# Substitutions in a minibinder against a DUF2591 protein

Our target was a DUF2591 domain-containing protein from Gammaproteobacteria.

Target sequence: MSEFVEVKTADLVGKALDYATAKAAGIPMFEMGESWPGNAAVTEATKVNPAVICDLKRGLYLEASLRSVPWSPSTDWGQGGPLIEKHAVTLTPFAINFGGAPSYWLVQPWDQQGLAVDGPTALVAACRAIVASVLGETVSVPKELLS

Starting binder: NEIIELLKEAIENLEEAQEILEEIKEKAGGEEKEGAKQLIRSVAINKLILKRFLEHVEEEDEERRRRQ

Co-folded model of the target and the binder:
């Protein structure tokens, strides 16, 4: 069984952030084990509705209708954009020097007025905000996704 | 230094303001509740901006001290 570790949502990046984002979005998730491929429950679940497959060796995949693509909403606008709309988050570019080019992004979910997070890109910040709004300020992720 | 202390004071004041607004949101209804929600959004985002600015100023101050 995979070992899970708690991570601050504001510190999530990469695969750990993408994993937490799928969890917050309520997308069914399956961990790749010895029973994959060919697991009947996973095959049935992904016939109609997408699911995220967590393959600890290969990374994260979005599986739907016999198609498999990398799951990376924190770097793929095609995956992150719909989440931004669904969760109604704001996106505000910001420059630390108050006059230069934007160096990070500020994000607030509509439904949690006191919650604000940031990130080095709009998608990273948005995914962090979605995770924070649904799962809170800490989240459990498989240890293997932090390396 | 003086700027760092002022930024810390500003952040503390915003934290207190947010706590008060959260209490208003909890206790009020109707128009007063909706107004508190709007103000909380404004305070929360400005608090984050100030924290990032403070972080930047502290890094500049630390670099200056290492050169001495």
């Amino acid at each position: 069984m995979s070992e899970f570790v708690e991570v601050k949502t504001a510190d999530l990046v990469g695969k750990a952030l993408d994993y937490a984002t799928a969890k917050a979005a309520g997308i069914p998730m399956f961990e790749m084990g010895e029973s994959w491929p060919g697991n009947a429950a996973v095959t049935e679940a992904t016939k109609v509705n997408p699911a995220v497959i967590c393959d600890l060796k290969r990374g994260l995949y979005l599986e739907a209708s016999l198609r498999s693509v990398p799951w990376s909403p924190s770097t793929d606008w095609g995956q992150g954009g719909p989440l931004i709309e669904k969760h109604a988050v704001t996106l505000t570019p910001f420059a630390i020097n108050f006059g230069g080019a934007p160096s990070y992004w500020l994000v607030q979910p509509w439904d949690q007025q006191g919650l604000a997070v940031d990130g080095p890109t709009a998608l990273v910040a948005a995914c962090r905000a979605i995770v924070a709004s649904v799962l809170g300020e800490t989240v459990s992720v498989p240890k293997e996704l932090l390396s | 230094n003086e700027i760092i202390e002022l930024l810390k004071e500003a952040i503390e004041n915003l934290e207190e303001a947010q706590e008060i607004l959260e209490e208003i949101k909890e206790k009020a209804g109707g128009e007063e509740k909706e107004g508190a929600k709007q103000l909380i959004r404004s305070v929360a985002i400005n608090k984050l901006i100030l924290k990032r600015f403070l972080e930047h100023v502290e890094e500049e101050d630390e670099e200056r001290r290492r050169r001495q």

Every structure and every change in binding here came from prediction, not measurement.

## R to N at position 41, A to I at 44, I to W at 45

We began on binder helix 2, where R41 hydrogen-bonded to target Q108 and W110, A44 touched target G114, and I45 met target L106 and Q108. What these substitutions produced was weaker predicted binding. No reliable complex emerged, so crowding at 44 and 45 was only a possibility.

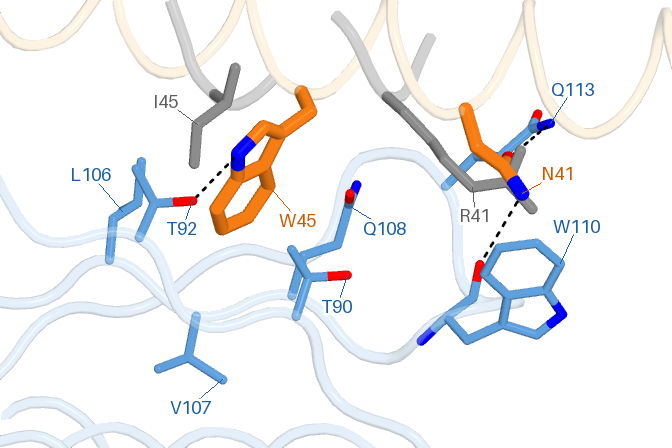
I to W at 45 and R to N at 41 near target L106, Q108 and W110, with old side chains gray, new ones orange and target residues blue. Here and below, any dashes link polar atoms that lie close in one sampled model; the text goes by what most predictions agree on, which may be fewer bonds.

## K to S at position 37, R to L at 41, R to Y at 52, F to V at 53

Binder K37 and R41 lay against target Q113, R52 formed a salt bridge with target D118, and F53 touched target F98. Binding was predicted to deteriorate. The binder's placement was uncertain, though tyrosine could not have supplied the charge for that bridge.

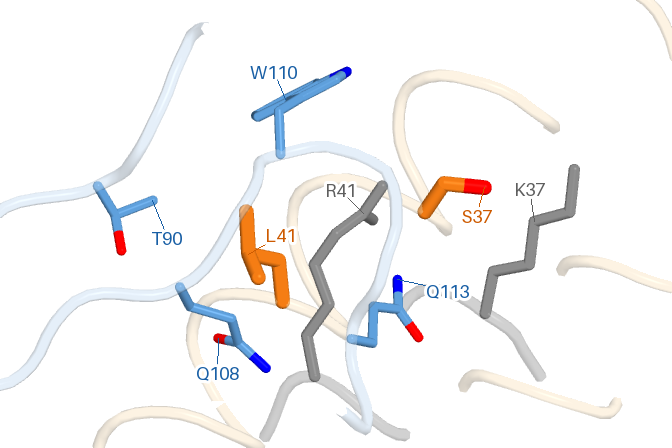
R to L at 41 and K to S at 37 near target W110 and Q113.

## K to F at position 25, I to N at 45, L to F at 48

K25, on binder helix 1, grazed target Q113, while I45 and L48 shared target L106. In silico, affinity declined relative to the running best. No dependable structure showed why, but phenylalanine may have been too bulky at 48.

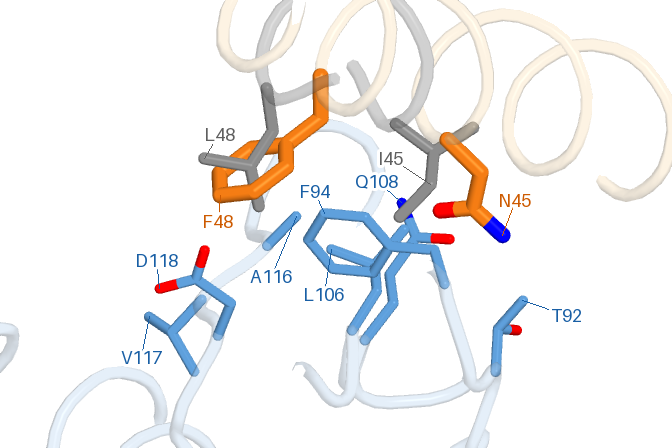
L to F at 48 and I to N at 45 near target L106 and A116.

## R to M at position 41, L to Q at 48, R to H at 52

The binder's two arginines engaged target W110 and D118, and L48 covered target L106 and A116 through D118. The result was weaker predicted binding. The new contacts were uncertain; losing the arginines' polar interactions plausibly contributed.

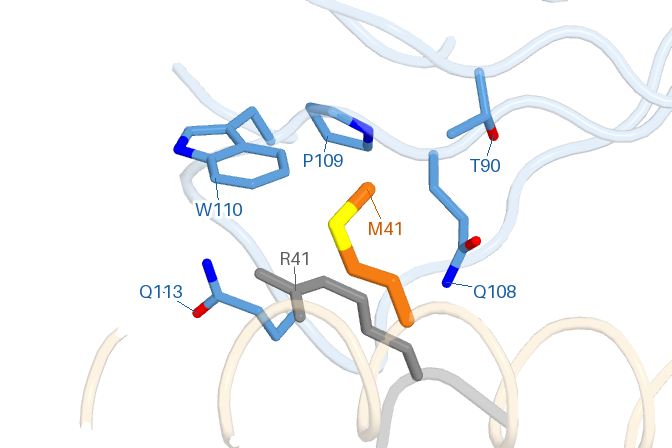
R to M at 41 near target Q108, W110 and Q113.

## I to L at position 40, I to A at 45, L to V at 48, F to M at 53

Still in the starting binder, I40 touched target Q113, I45 and L48 met target L106, and F53 met target F98. Predicted binding improved greatly, and this variant became the running best.

L40, A45 and V48 kept those partners, V48 added target F94, and M53 settled against target I96. Binder Q18 also gained a hydrogen bond to the backbone of target G114. Smaller side chains at 45 and 48 perhaps let the helix sit more snugly on the target's strands, although no substitution was tested alone.

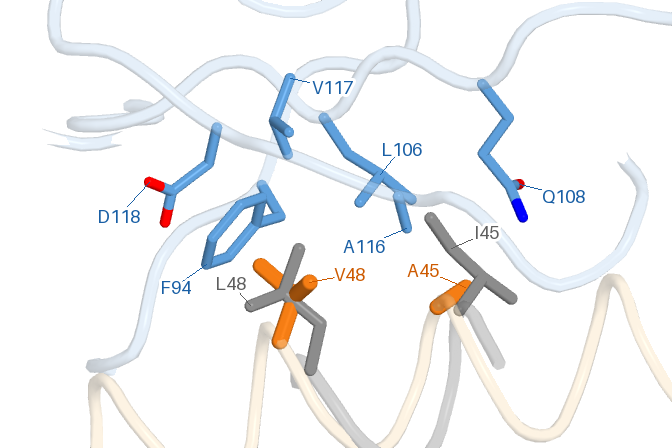
L to V at 48 and I to A at 45 near target F94, L106 and A116.

## Q to R at position 18, A to S at 28, V to L at 48, K to E at 51

Binder Q18 bonded to target G114 and V48 reached target F94, while binder A28, in a loop, and K51 had no steady partners. In silico, affinity fell below the running best. R18 lost the bond, L48 traded target F94 for V117, and binder K25 lost its hydrogen bond to target Q113, suggesting a looser hold on that target loop.

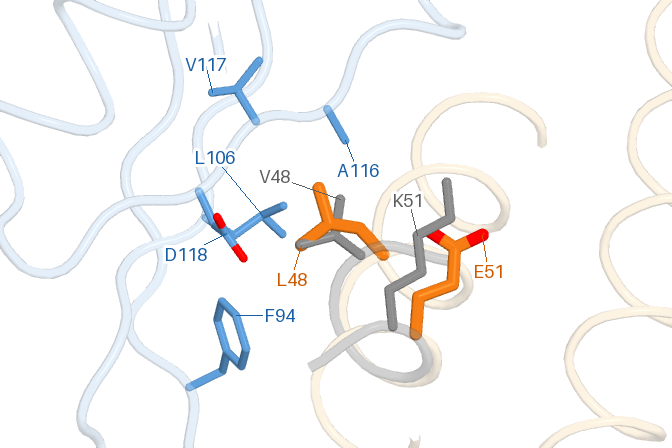
V to L at 48 and K to E at 51, with target F94, L106 and V117.

## K to R at position 25, K to Q at 37, I to V at 49

Both binder lysines contacted target Q113, K25 through a hydrogen bond, and I49 rested on target F94. What this variant produced was weaker modelled binding. Q37 and V49 kept their partners, but R25 only brushed target Q113 and binder Q18 lost its bond. The missing hydrogen bonds were a likely cost.

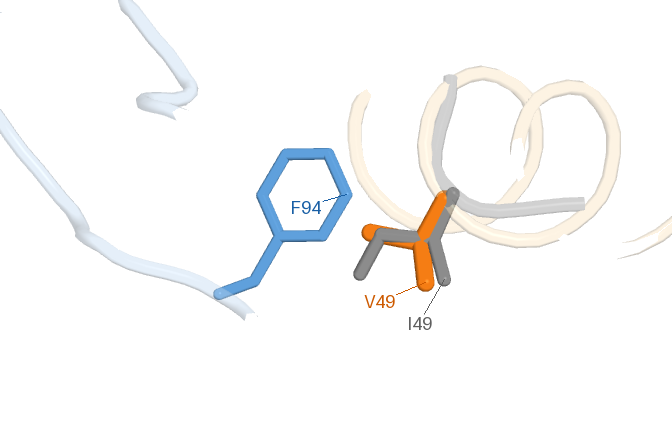
I to V at 49 beside target F94.

## K to E at position 25, K to Y at 37, A to M at 45, R to K at 52

Again the binder lysines met target Q113, while A45 touched target L106 and R52 bridged to target D118. Binding was predicted to deteriorate sharply, with no trustworthy arrangement of the pair. Methionine may have crowded position 45, and lysine, though positive, lacked arginine's reach and flat end group.

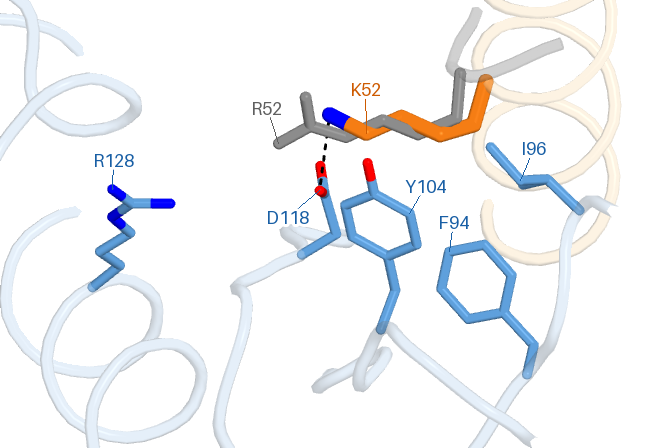
R to K at 52 near target F94, Y104 and D118.

## A to P at position 44, A to I at 45, H to Q at 56

Binder A44, A45 and H56 touched target G114, L106 and I96, respectively. Computed affinity dropped far below the running best. The complex could not be modelled reliably, but proline tends to disrupt helices, and isoleucine restored bulk at 45.

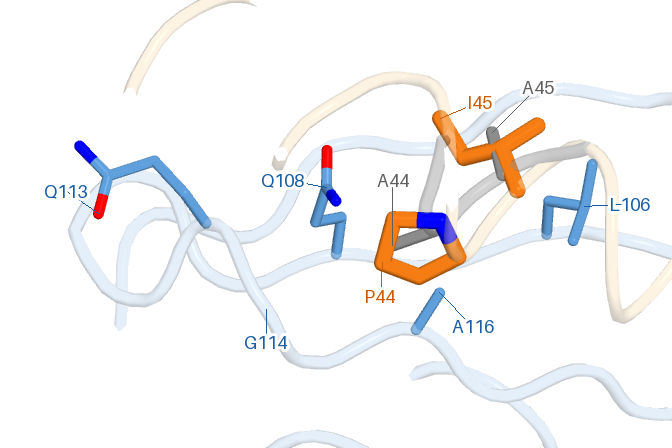
A to P at 44 and A to I at 45 near target L106 and G114.

## E to K at position 26, E to S at 55, V to A at 57

None of these binder residues steadily touched the target. The substitutions produced tighter predicted binding and joined the running best. The new residues made no steady contacts either, and binder V48 exchanged target F94 for V117, which hardly explained the gain. Reduced negative charge may have helped.

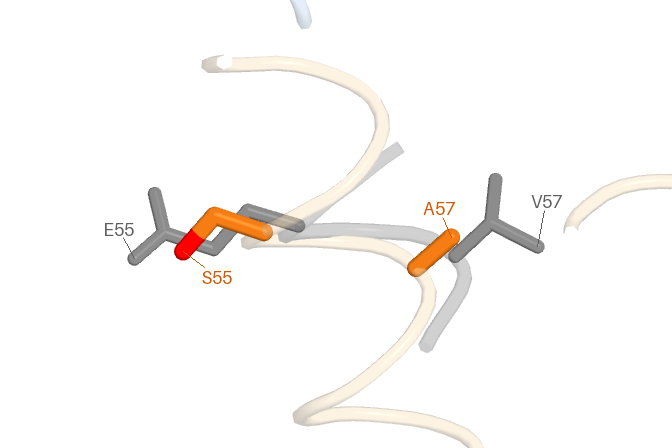
E to S at 55 and V to A at 57, with no target residue near enough to draw.

## K to H at position 25, L to A at 40, I to Q at 49, R to F at 52

Binder K25 and L40 contacted target Q113, I49 met target F94, and R52 paired with target D118. For this variant, predicted binding deteriorated badly. No convincing complex formed, possibly because the salt bridge and hydrophobic packing were removed together.

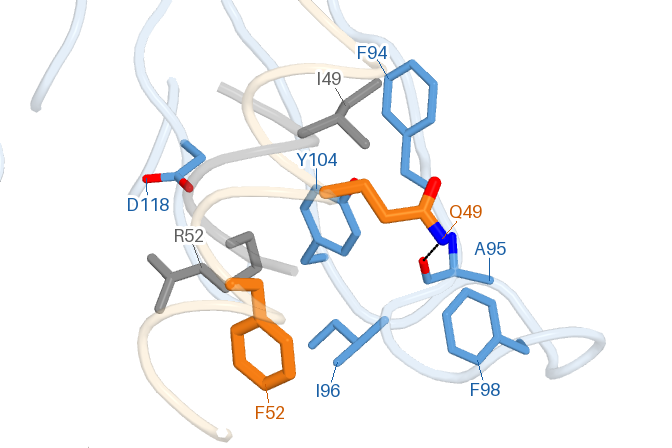
R to F at 52 and I to Q at 49 near target F94, Y104 and D118.

## K to Q at position 37, A to G at 45, H to A at 56

Binder K37 lay against target Q113, A45 against target L106, and H56 against target I96. In silico, affinity improved, making this the running best.

Q37 kept its partner, G45 only skimmed target L106, Q108 and A116, and A56 just reached target I96. Binder L40 gained target G114. Glycine usually costs helix stability, so a closer fit may have compensated, though the credit belonged to the three substitutions together.

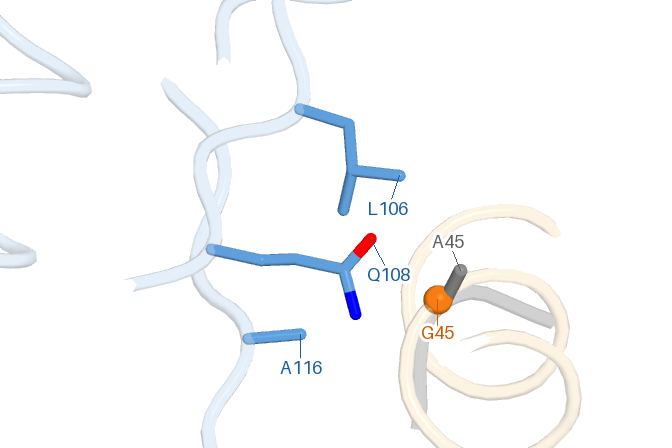
A to G at 45 near target L106, Q108 and A116.

## E to S at position 9, L to I at 40, G to R at 45, V to L at 48

Binder E9 had no steady partner, L40 touched target Q113 and G114, and G45 and V48 faced target L106. What followed was much weaker predicted binding. I40 lost target G114, R45 pressed on target L106, and L48 added target V117. Extra contact evidently did not mean a better fit; the larger residues may have propped the helix away.

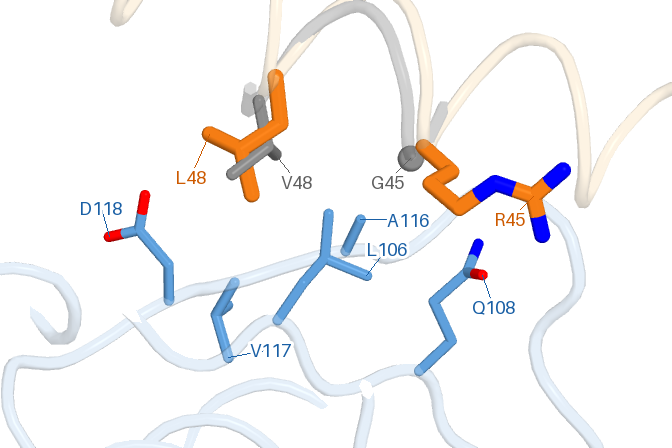
V to L at 48 and G to R at 45 near target L106 and V117.

## K to Q at position 25, L to A at 40, G to P at 45, R to N at 52

Binder K25 and L40 held target Q113, G45 grazed target L106, and R52 bridged to target D118. Binding was expected to deteriorate severely. The geometry was unresolved, but proline probably strained the helix, and asparagine offered no charge.

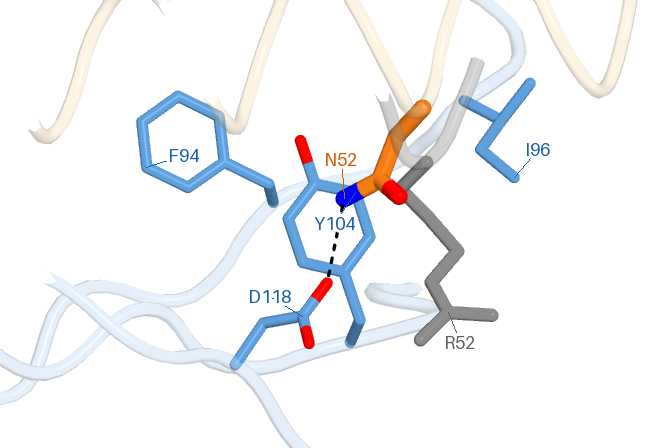
R to N at 52 near target Y104 and D118.

## E to Q at position 22, L to H at 40, G to F at 45, V to P at 48

Binder E22 brushed target G114 and L40 rested on it, while G45 and V48 faced target L106. In silico, affinity declined steeply from the running best. With no credible placement to inspect, the suspects were a ring at 45 and a mid-helix proline.

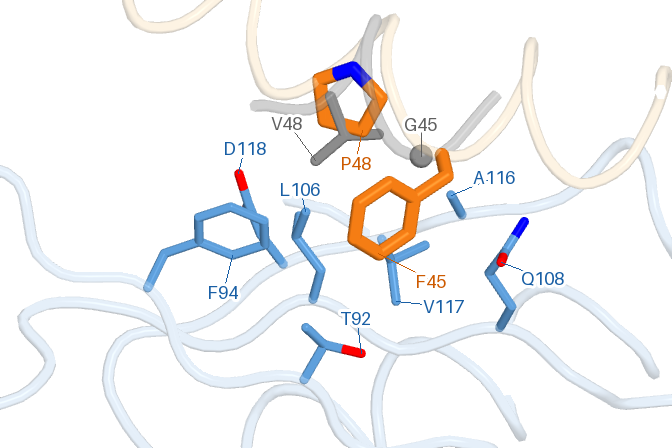
V to P at 48 and G to F at 45 near target L106 and A116.

## K to E at position 25, A to S at 44, I to L at 49

Binder K25 bonded to target Q113, A44 touched target G114, and I49 touched target F94. This combination produced weaker predicted binding. S44 added hydrogen bonds to target Q108 and the Q113 backbone, L49 kept its partner, and E25 lost its bond. The new bonds apparently could not offset the other changes, including the reversed charge at 25.

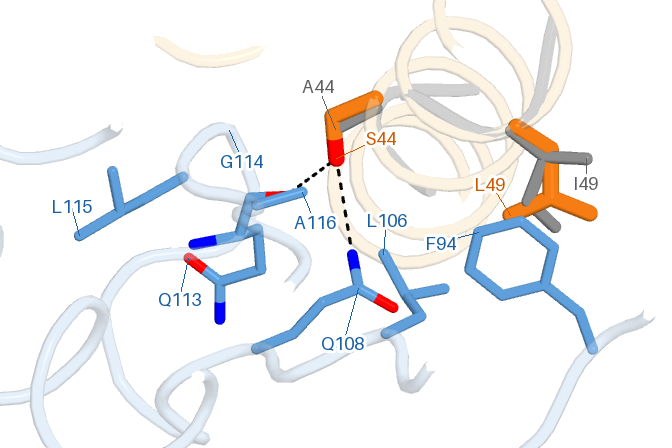
A to S at 44 and I to L at 49 near target F94, Q108 and Q113.

## Q to Y at position 37, V to Y at 48, I to V at 49

Binder Q37 met target Q113, V48 nestled among target L106, A116 and D118, and I49 met target F94. Predicted binding deteriorated greatly. No firm structure emerged, though tyrosine plausibly overfilled the space at 48.

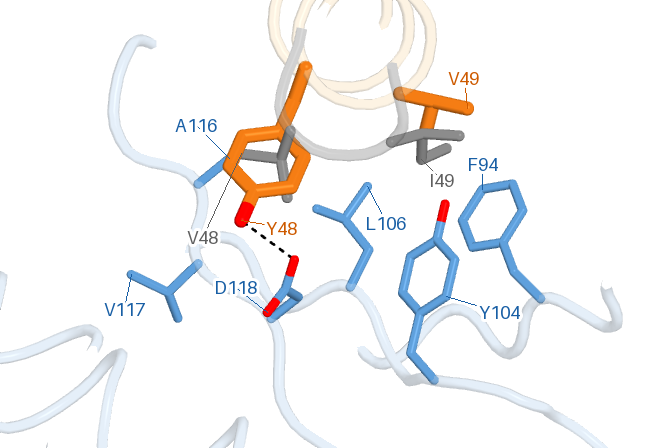
V to Y at 48 and I to V at 49 near target F94, L106 and D118.

## E to Q at position 22, G to N at 45, M to R at 53

Binder E22 and G45 lightly touched target G114 and L106, respectively, and M53 lay on target I96. Computed affinity fell far short of the running best. R53 bonded to the backbone of target A95 and N45 pressed on target L106, but binder Q18 and L40 both lost target G114. Polar bulk at 45 may have shifted the helix, and binder R52 now sat near the like-charged target R128.

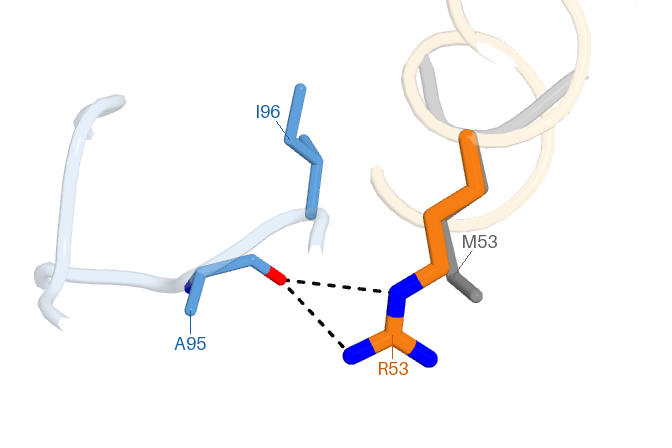
M to R at 53 near target A95 and I96.

## What this target wanted

The best design overall was the variant that introduced Q37, G45 and A56. It also carried L40, V48, M53, K26, S55 and A57, and its predicted binding was far better than at the start.

Final binder: NEIIELLKEAIENLEEAQEILEEIKKKAGGEEKEGAQQLLRSVAGNKVILKRMLSAAEEEDEERRRRQ

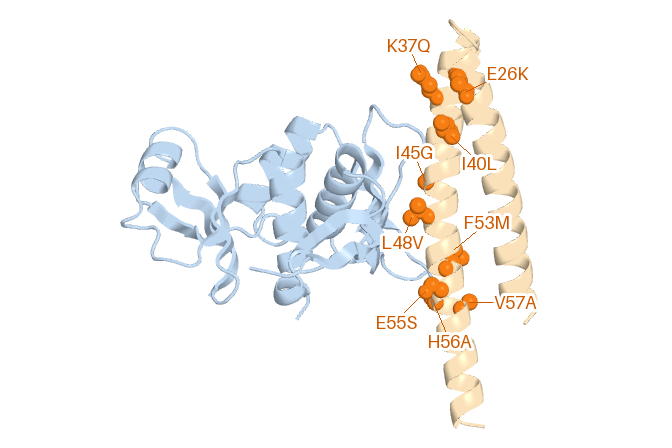
The final complex, with the target pale blue, the binder pale orange and side chains that differ from the start as orange spheres.

The predictions favored a helix with small residues facing target G114, L106 and A116: alanine at 44, glycine or alanine at 45, and valine at 48. Two binder arginines flanked that patch, R41 bonding to target Q108 and W110, and R52 pairing with target D118. Hydrophobic I49 and M53 covered target F94 and I96, while binder Q18 and K25 supplied hydrogen bonds, and Q37 and L40 packing, to the target's Q113–G114 loop.

The predictions disfavored variants with bulk at 45, aromatic rings at 48, proline in helix 2, or replacements for K25, R41 or R52. Because substitutions always came in groups, each of these preferences remained an inference.